# Editing an antibody against the repressor LexA

The target is the repressor LexA from Maledivibacter halophilus.

Target sequence (residues unprefixed below): MKLNDCHVNLYKAIKEYHTDNGYSPTVRELKDMCNYKSTSTVHGHLKVLEKAGYIEIGKRKSRSIKLL

Starting Fv (heavy chain H:, light chain L:, each numbered sequentially): VH: QVQLQQSAAELARPGASVKMSCKASGYDIEDYAMHWIKQRPGQGLEWIGYIDLTINDIEYNQKFRDKTTLTADKSSSTAYMQLSSLTSEDSAVYYCARFDNILRVHVYWGQGTLVTVSA VL: QAVVTQESALTTSPGETVTLTCRSSTGAITEDDHPNWVQEKPDHLFTGLIGGTSKRVPGVPARFSGSLIGDKAALTITGAQTEDEAIYFCALRQRYRSVFGGGTKLTVL

Predicted starting complex, target first:
């Protein structure tokens, strides 16, 4: 599966956050870290990463992104 | 048909470096991570790290971080692993293996490259 | 730093059901550890069998199944065959990293 630079940058932000903090970032934190204007864009990119098998999005509202 | 063809056995002196290759055929190396695994006799398998051209990411087991460099060349469909500052503990068979993100297992493996470090 | 432990050796006979187990030093194995199984045949012929606890790699015979039993991951061979004689490695996958067990040598007599 081909990913674009936005997916790659988002994945690296998630990985860095986990490394630095030991828990998942929120979607809003990712929006701010990656300079997106809306959380809906972040949700769209997260779904692509999940389909590609790089993350799993839990059912909780917050801090539910698992690195796979 | 997926195949991973690894380079020939290496004989090296302590303190030297070796660079081995893993040529992939039957798929696009940009679509799957390539993992590297060490096998010493009687000690099972040790995961070394991966290079993932899909997500543009490289990870190492901390044990091997200062020992190992992973690279890849898309045009030749080949992944490489360099081992530096060799010691007798580096004598082992080294495998490349293609990881499947959906199945979550190393499905296809190379035949292994034997590295022997001898004074 | 998980240590993954497997039986060192098991013996079975053609047609028998045999279960190989996989244990983690850090606690019970769950689906989030993505236990997976790899087969090594002579000489250094490795193939993936089971990923994500129970997902059979396409082309792997249906007699191979993966599961969680209590605190352990398990590989069950229902109706073992002589060609199943091999070394079986369990691995756990945690945050894009893998930890392998020591392997179980299965003998089929």

All structures and effects on binding described here come from computation, not from experiment.

## CDR-H2 and the target's hydrophobic patch

What happens with H:I55→L and H:R104→V? In CDR-H2, H:I55 rests against V8, Y11 and Y54. In CDR-H3, H:R104 hydrogen-bonds to the G53 backbone and lies against L68.

Result: The modelled interface deteriorates, so the starting design remains the current lead. Leucine keeps Y11 and Y54 but loses V8, valine finds no stable partner, and the H:E30 salt bridge to K2 disappears. Either edit could be responsible.

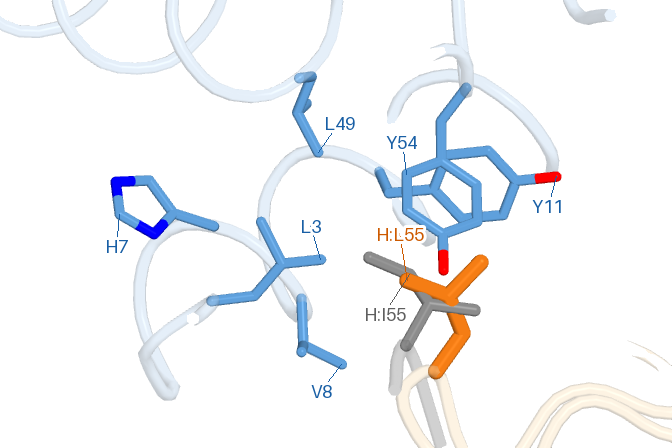
H:I55→L beside V8, Y11 and Y54, with the old side chain gray, the new one orange and target residues blue. Throughout, dashed lines are the polar contacts of just the one model drawn; the description keeps to bonds found in a majority of the models.

What does H:T54→N do on its own? This CDR-H2 threonine sits against L3 and Y54.

Result: The modelled interface improves, and this variant becomes the current lead. Asparagine still touches L3 and adds hydrogen bonds to Y54 and the backbone of M1 and L3. Its amide, both donor and acceptor, probably suits the exposed backbone of the target's N-terminus.

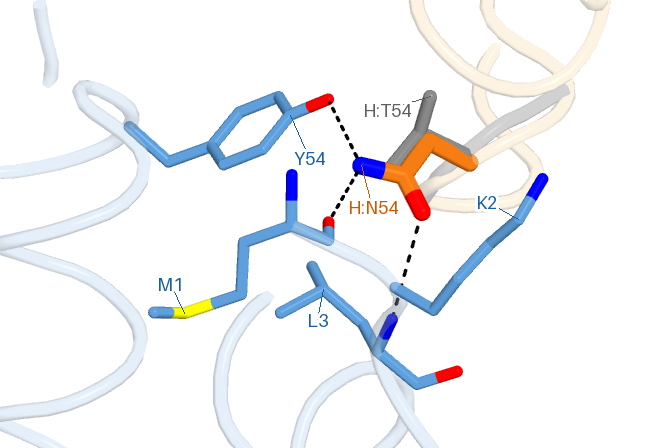
H:T54→N with M1, L3 and Y54.

How do H:Y50→T, H:I55→V and L:R93→T fare together? H:Y50 grazes Y11 and K15, H:I55 now contacts L3 as well as V8, Y11 and Y54, and L:R93 in CDR-L3 brushes L68.

Result: A large deterioration of the modelled interface rules this variant out. Neither threonine holds a contact, valine reaches only Y11 and Y54, and H:N54 loses its bonds to the target backbone. Shrinking these side chains together may leave CDR-H2 poorly supported.

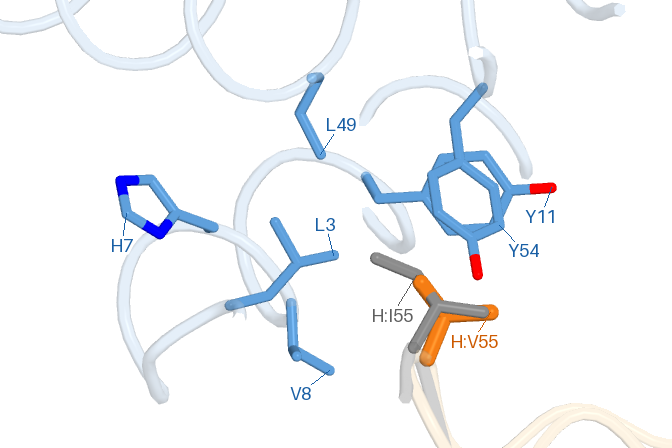
H:I55→V near L3, V8, Y11 and Y54.

## The light chain and the target's C-terminus

What follows from the CDR-L3 edits L:R93→T, L:R95→Q and L:Y96→M? L:R93 just reaches L68, L:R95 has no lasting contact, and L:Y96 leans on K15 and L67.

Result: This variant improves the modelled interface and takes over as the current lead. Glutamine settles against L67, methionine lightly touches Y54 and L68, and threonine makes no stable contact. Removing arginines may help near a lysine-rich surface, though no edit is isolated.

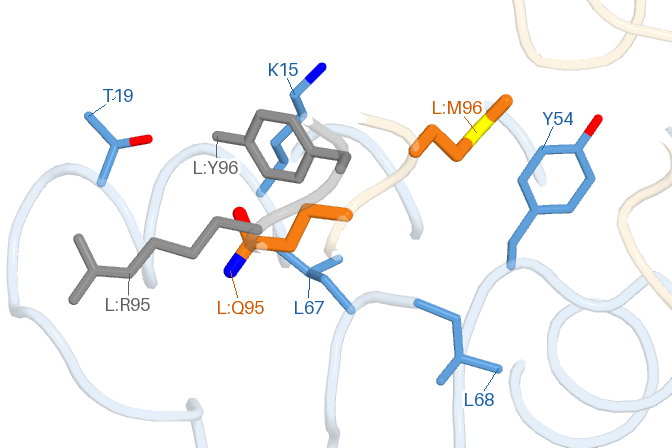
L:Y96→M and L:R95→Q near K15, Y54, L67 and L68.

What about H:I55→G, L:H34→V and L:Q95→Y? H:I55 covers L3, V8, Y11 and Y54, L:H34 in CDR-L1 skims L68, and L:Q95 rests on L67.

Result: The modelled interface deteriorates sharply, and the current lead stays. The variant cannot be placed reliably on the target, so its contacts are unknown. Glycine removes a hydrophobic side chain and loosens the loop, a plausible cause, but the light-chain edits may also contribute.

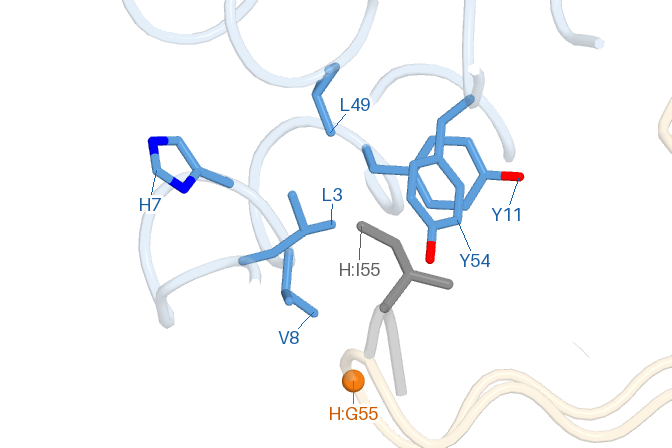
H:I55→G near L3, V8, Y11 and Y54.

## CDR-H2 between K15 and the target's N-terminus

What is the effect of H:D57→R? The aspartate forms a salt bridge with K15, on a target helix.

Result: This single edit makes the modelled interface deteriorate greatly and is dropped. Arginine lies against K15, putting positive charges together. H:I55 also loses L3 and V8, and H:N56 its bond to K12, suggesting that repulsion shifts the loop.

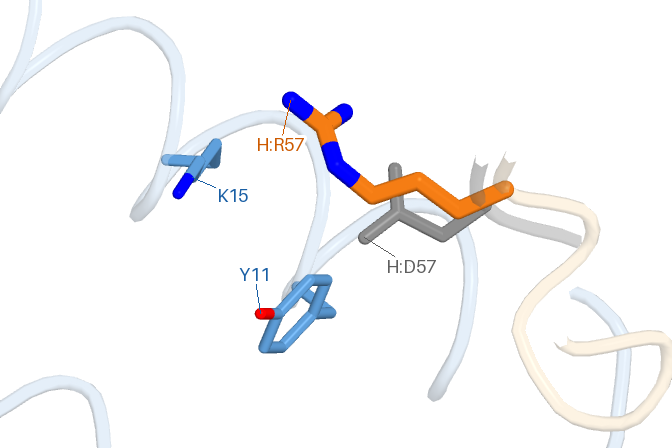
H:D57→R with Y11 and K15.

How does the design respond to H:N54→L, H:E59→L and L:H34→S? H:N54 hydrogen-bonds to M1, L3 and Y54, H:E59 forms a salt bridge with K15, and L:H34 grazes L68.

Result: Deterioration of the modelled interface is severe, and the edits are discarded. H:L54 touches L3 and Y54, but its side chain cannot hydrogen-bond. The other new residues lack stable partners, and H:R104 lets go of G53. The lost polar contacts are the likely cost.

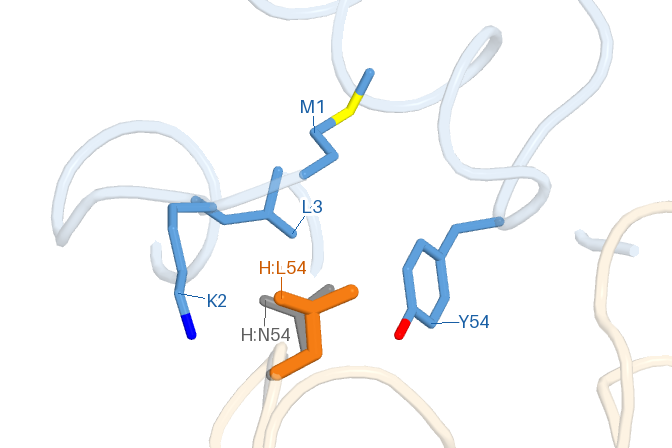
H:N54→L with M1, L3 and Y54.

## The rim of the interface

What comes of H:N56→Y and H:I102→Q? The H:N56 backbone hydrogen-bonds to K12, while H:I102 in CDR-H3 sits loosely by K51, A52 and G53.

Result: The modelled interface is essentially unchanged, so the current lead stands. Tyrosine adds contact with V8 and keeps the K12 bond, which needs no particular side chain. Glutamine bonds to the K51 backbone. These added contacts bring no evident gain.

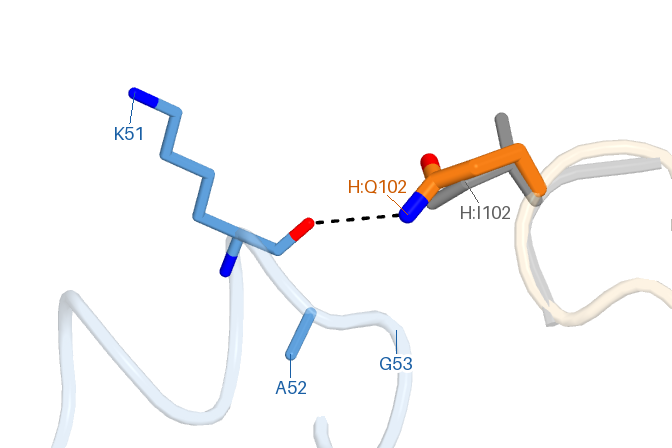
H:I102→Q beside K51, A52 and G53.

What does L:D32→R change? This CDR-L1 aspartate pairs with K66 but also lies near the like-charged E56.

Result: The modelled interface deteriorates, and the aspartate stays. Arginine presses against K66, replacing attraction with repulsion. The lysine apparently matters more here than the nearby glutamate.

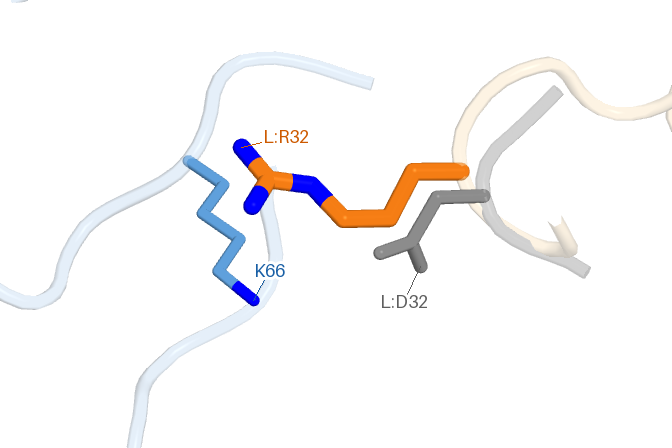
L:D32→R next to K66.

Where do H:D28→S, H:N56→H and H:E59→L take the design? H:D28 in CDR-H1 forms a salt bridge with K2, H:E59 forms one with K15, and the H:N56 backbone bonds to K12.

Result: The modelled interface holds about level, and the edits are not kept. Both salt bridges vanish, as does the H:N54 bond to Y54. Histidine keeps K12 and adds V8, and H:R104 bonds to the L68 backbone. These gains may compensate, or neighboring acidic residues may satisfy both lysines.

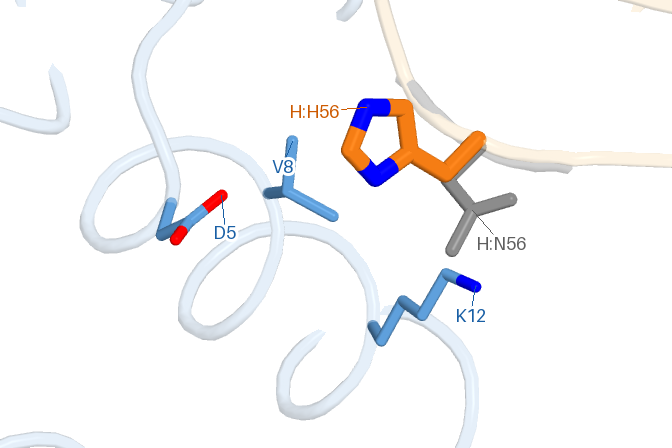
H:N56→H with D5, V8 and K12.

## Around the target's Y54

What happens with H:D52→V and H:N101→L? H:D52 in CDR-H2 touches and hydrogen-bonds to Y54. H:N101 in CDR-H3 bonds to the A52 backbone and rests on G53.

Result: The modelled interface deteriorates steeply, leaving the current lead in place. Valine hardly reaches Y54, leucine lies against G53 and Y54, and H:N54 loses L3 and its bond to Y54. Nonpolar contact seems a poor substitute for these hydrogen bonds, though the edits cannot be separated.

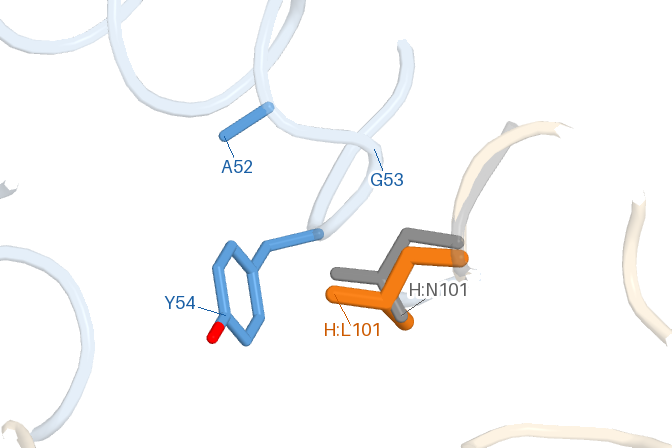
H:N101→L beside A52, G53 and Y54.

How do H:D31→G, H:N54→G and H:N101→G play out? H:D31 in CDR-H1 pairs with K2, H:N54 bonds to M1, L3 and Y54, and H:N101 bonds to A52.

Result: The variant is set aside after a major deterioration of the modelled interface. No trustworthy binding position emerges. Stripping polar side chains from every heavy-chain CDR, while adding flexibility, probably leaves too little to orient the antibody.

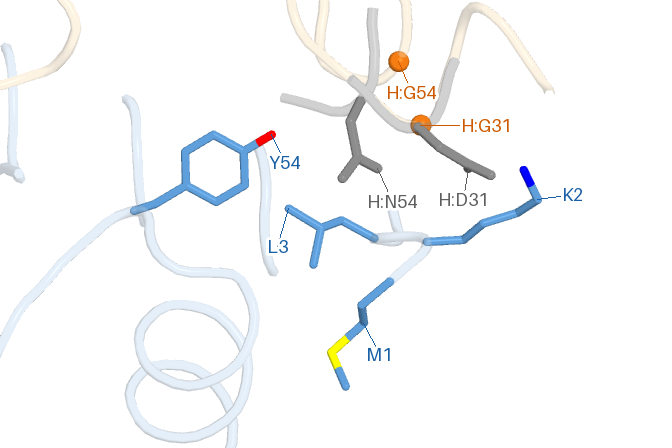
H:N54→G and H:D31→G, overlaid on the current lead's pose, near M1, K2, L3 and Y54.

What does H:D52→W do alone? The aspartate sits against Y54 and hydrogen-bonds to it.

Result: The modelled interface deteriorates heavily, so H:D52 remains. Tryptophan contacts Y11 and Y54, but the aspartate's bond is gone and H:N54 loses M1 and L3. The bulky ring probably pushes its neighbor away from the target's N-terminus.

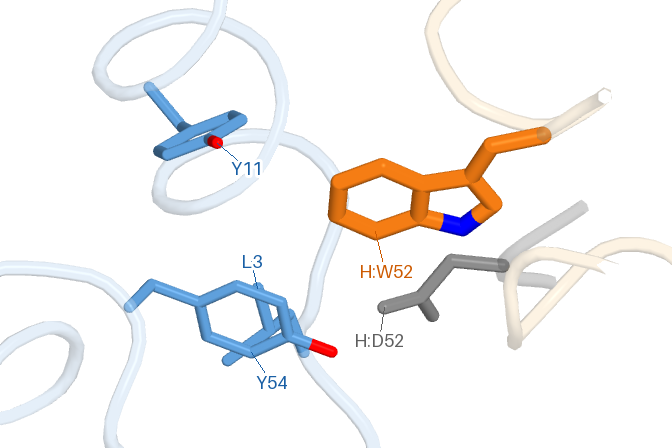
H:D52→W with L3, Y11 and Y54.

## The residues facing K15 and K2

What is the outcome of H:D57→T, H:E59→D and L:M96→V? Both acidic residues form salt bridges with K15, and L:M96 brushes Y54 and L68.

Result: These edits make the modelled interface deteriorate and are not carried forward. Threonine only skims K12 and K15, the shorter aspartate holds no contact, and valine just reaches L68. H:I55 also loses L3 and V8. Since H:E59 was replaced earlier without net harm, leaving K15 with no acidic partner is the likely problem.

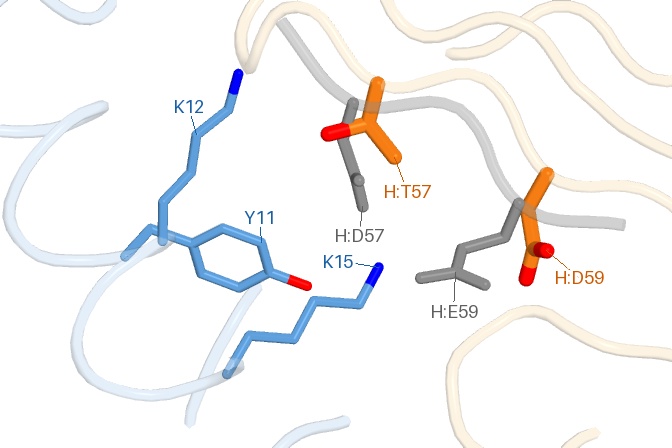
H:D57→T and H:E59→D near Y11, K12 and K15.

What follows from H:D31→E and H:I55→V? H:D31 forms a salt bridge with K2, and H:I55 contacts L3, V8, Y11 and Y54.

Result: The modelled interface improves, making this variant the current lead. Glutamate lies along K2 without the salt bridge, H:E30 also settles against K2, and valine keeps only Y11 and Y54. The contacts do not clearly explain the gain. With H:I55→V and L:R93→T each now part of an improved variant, their earlier setback may reflect H:Y50→T or that particular combination.

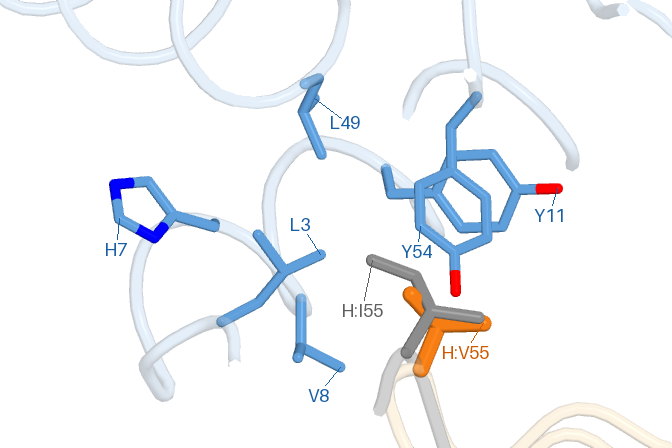
H:I55→V near L3, V8, Y11 and Y54.

## The resulting interface

The best design carries H:D31→E, H:T54→N, H:I55→V, L:R93→T, L:R95→Q and L:Y96→M. Its modelled interface is confidently placed and greatly improved over the start.

Final sequence: VH: QVQLQQSAAELARPGASVKMSCKASGYDIEEYAMHWIKQRPGQGLEWIGYIDLNVNDIEYNQKFRDKTTLTADKSSSTAYMQLSSLTSEDSAVYYCARFDNILRVHVYWGQGTLVTVSA VL: QAVVTQESALTTSPGETVTLTCRSSTGAITEDDHPNWVQEKPDHLFTGLIGGTSKRVPGVPARFSGSLIGDKAALTITGAQTEDEAIYFCALTQQMRSVFGGGTKLTVL

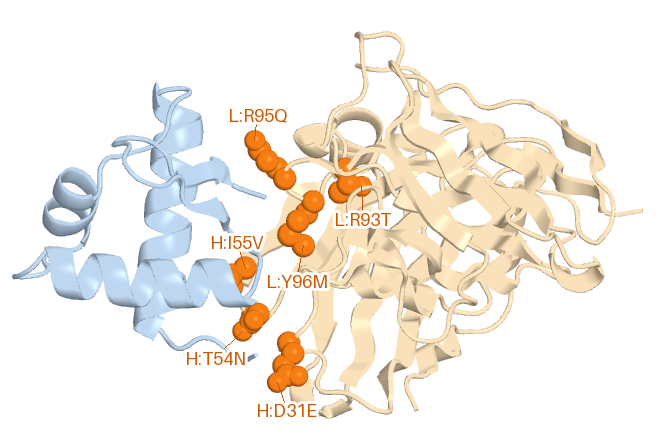
The final complex, with the target pale blue, the binder pale orange and side chains that differ from the start as orange spheres.

The predictions favor a compact CDR-H2 around the target's Y54: aspartate at H:52 to hydrogen-bond to it, asparagine at H:54 to reach the M1 and L3 backbone too, and valine or isoleucine at H:55 against Y11 and Y54. H:N101 and H:R104 bond to the A52 and G53 backbone, and L:Q95 rests on L67, although their individual worth is untested.

They also favor acidic side chains facing the target's lysines: H:D57 at K15, L:D32 at K66 and an acidic CDR-H1 at K2. H:28, H:56, H:59 and H:102 appear more tolerant. The predictions argue against arginine opposite those lysines, bulk at H:52, and replacing the central hydrogen-bonding residues with nonpolar side chains or glycine.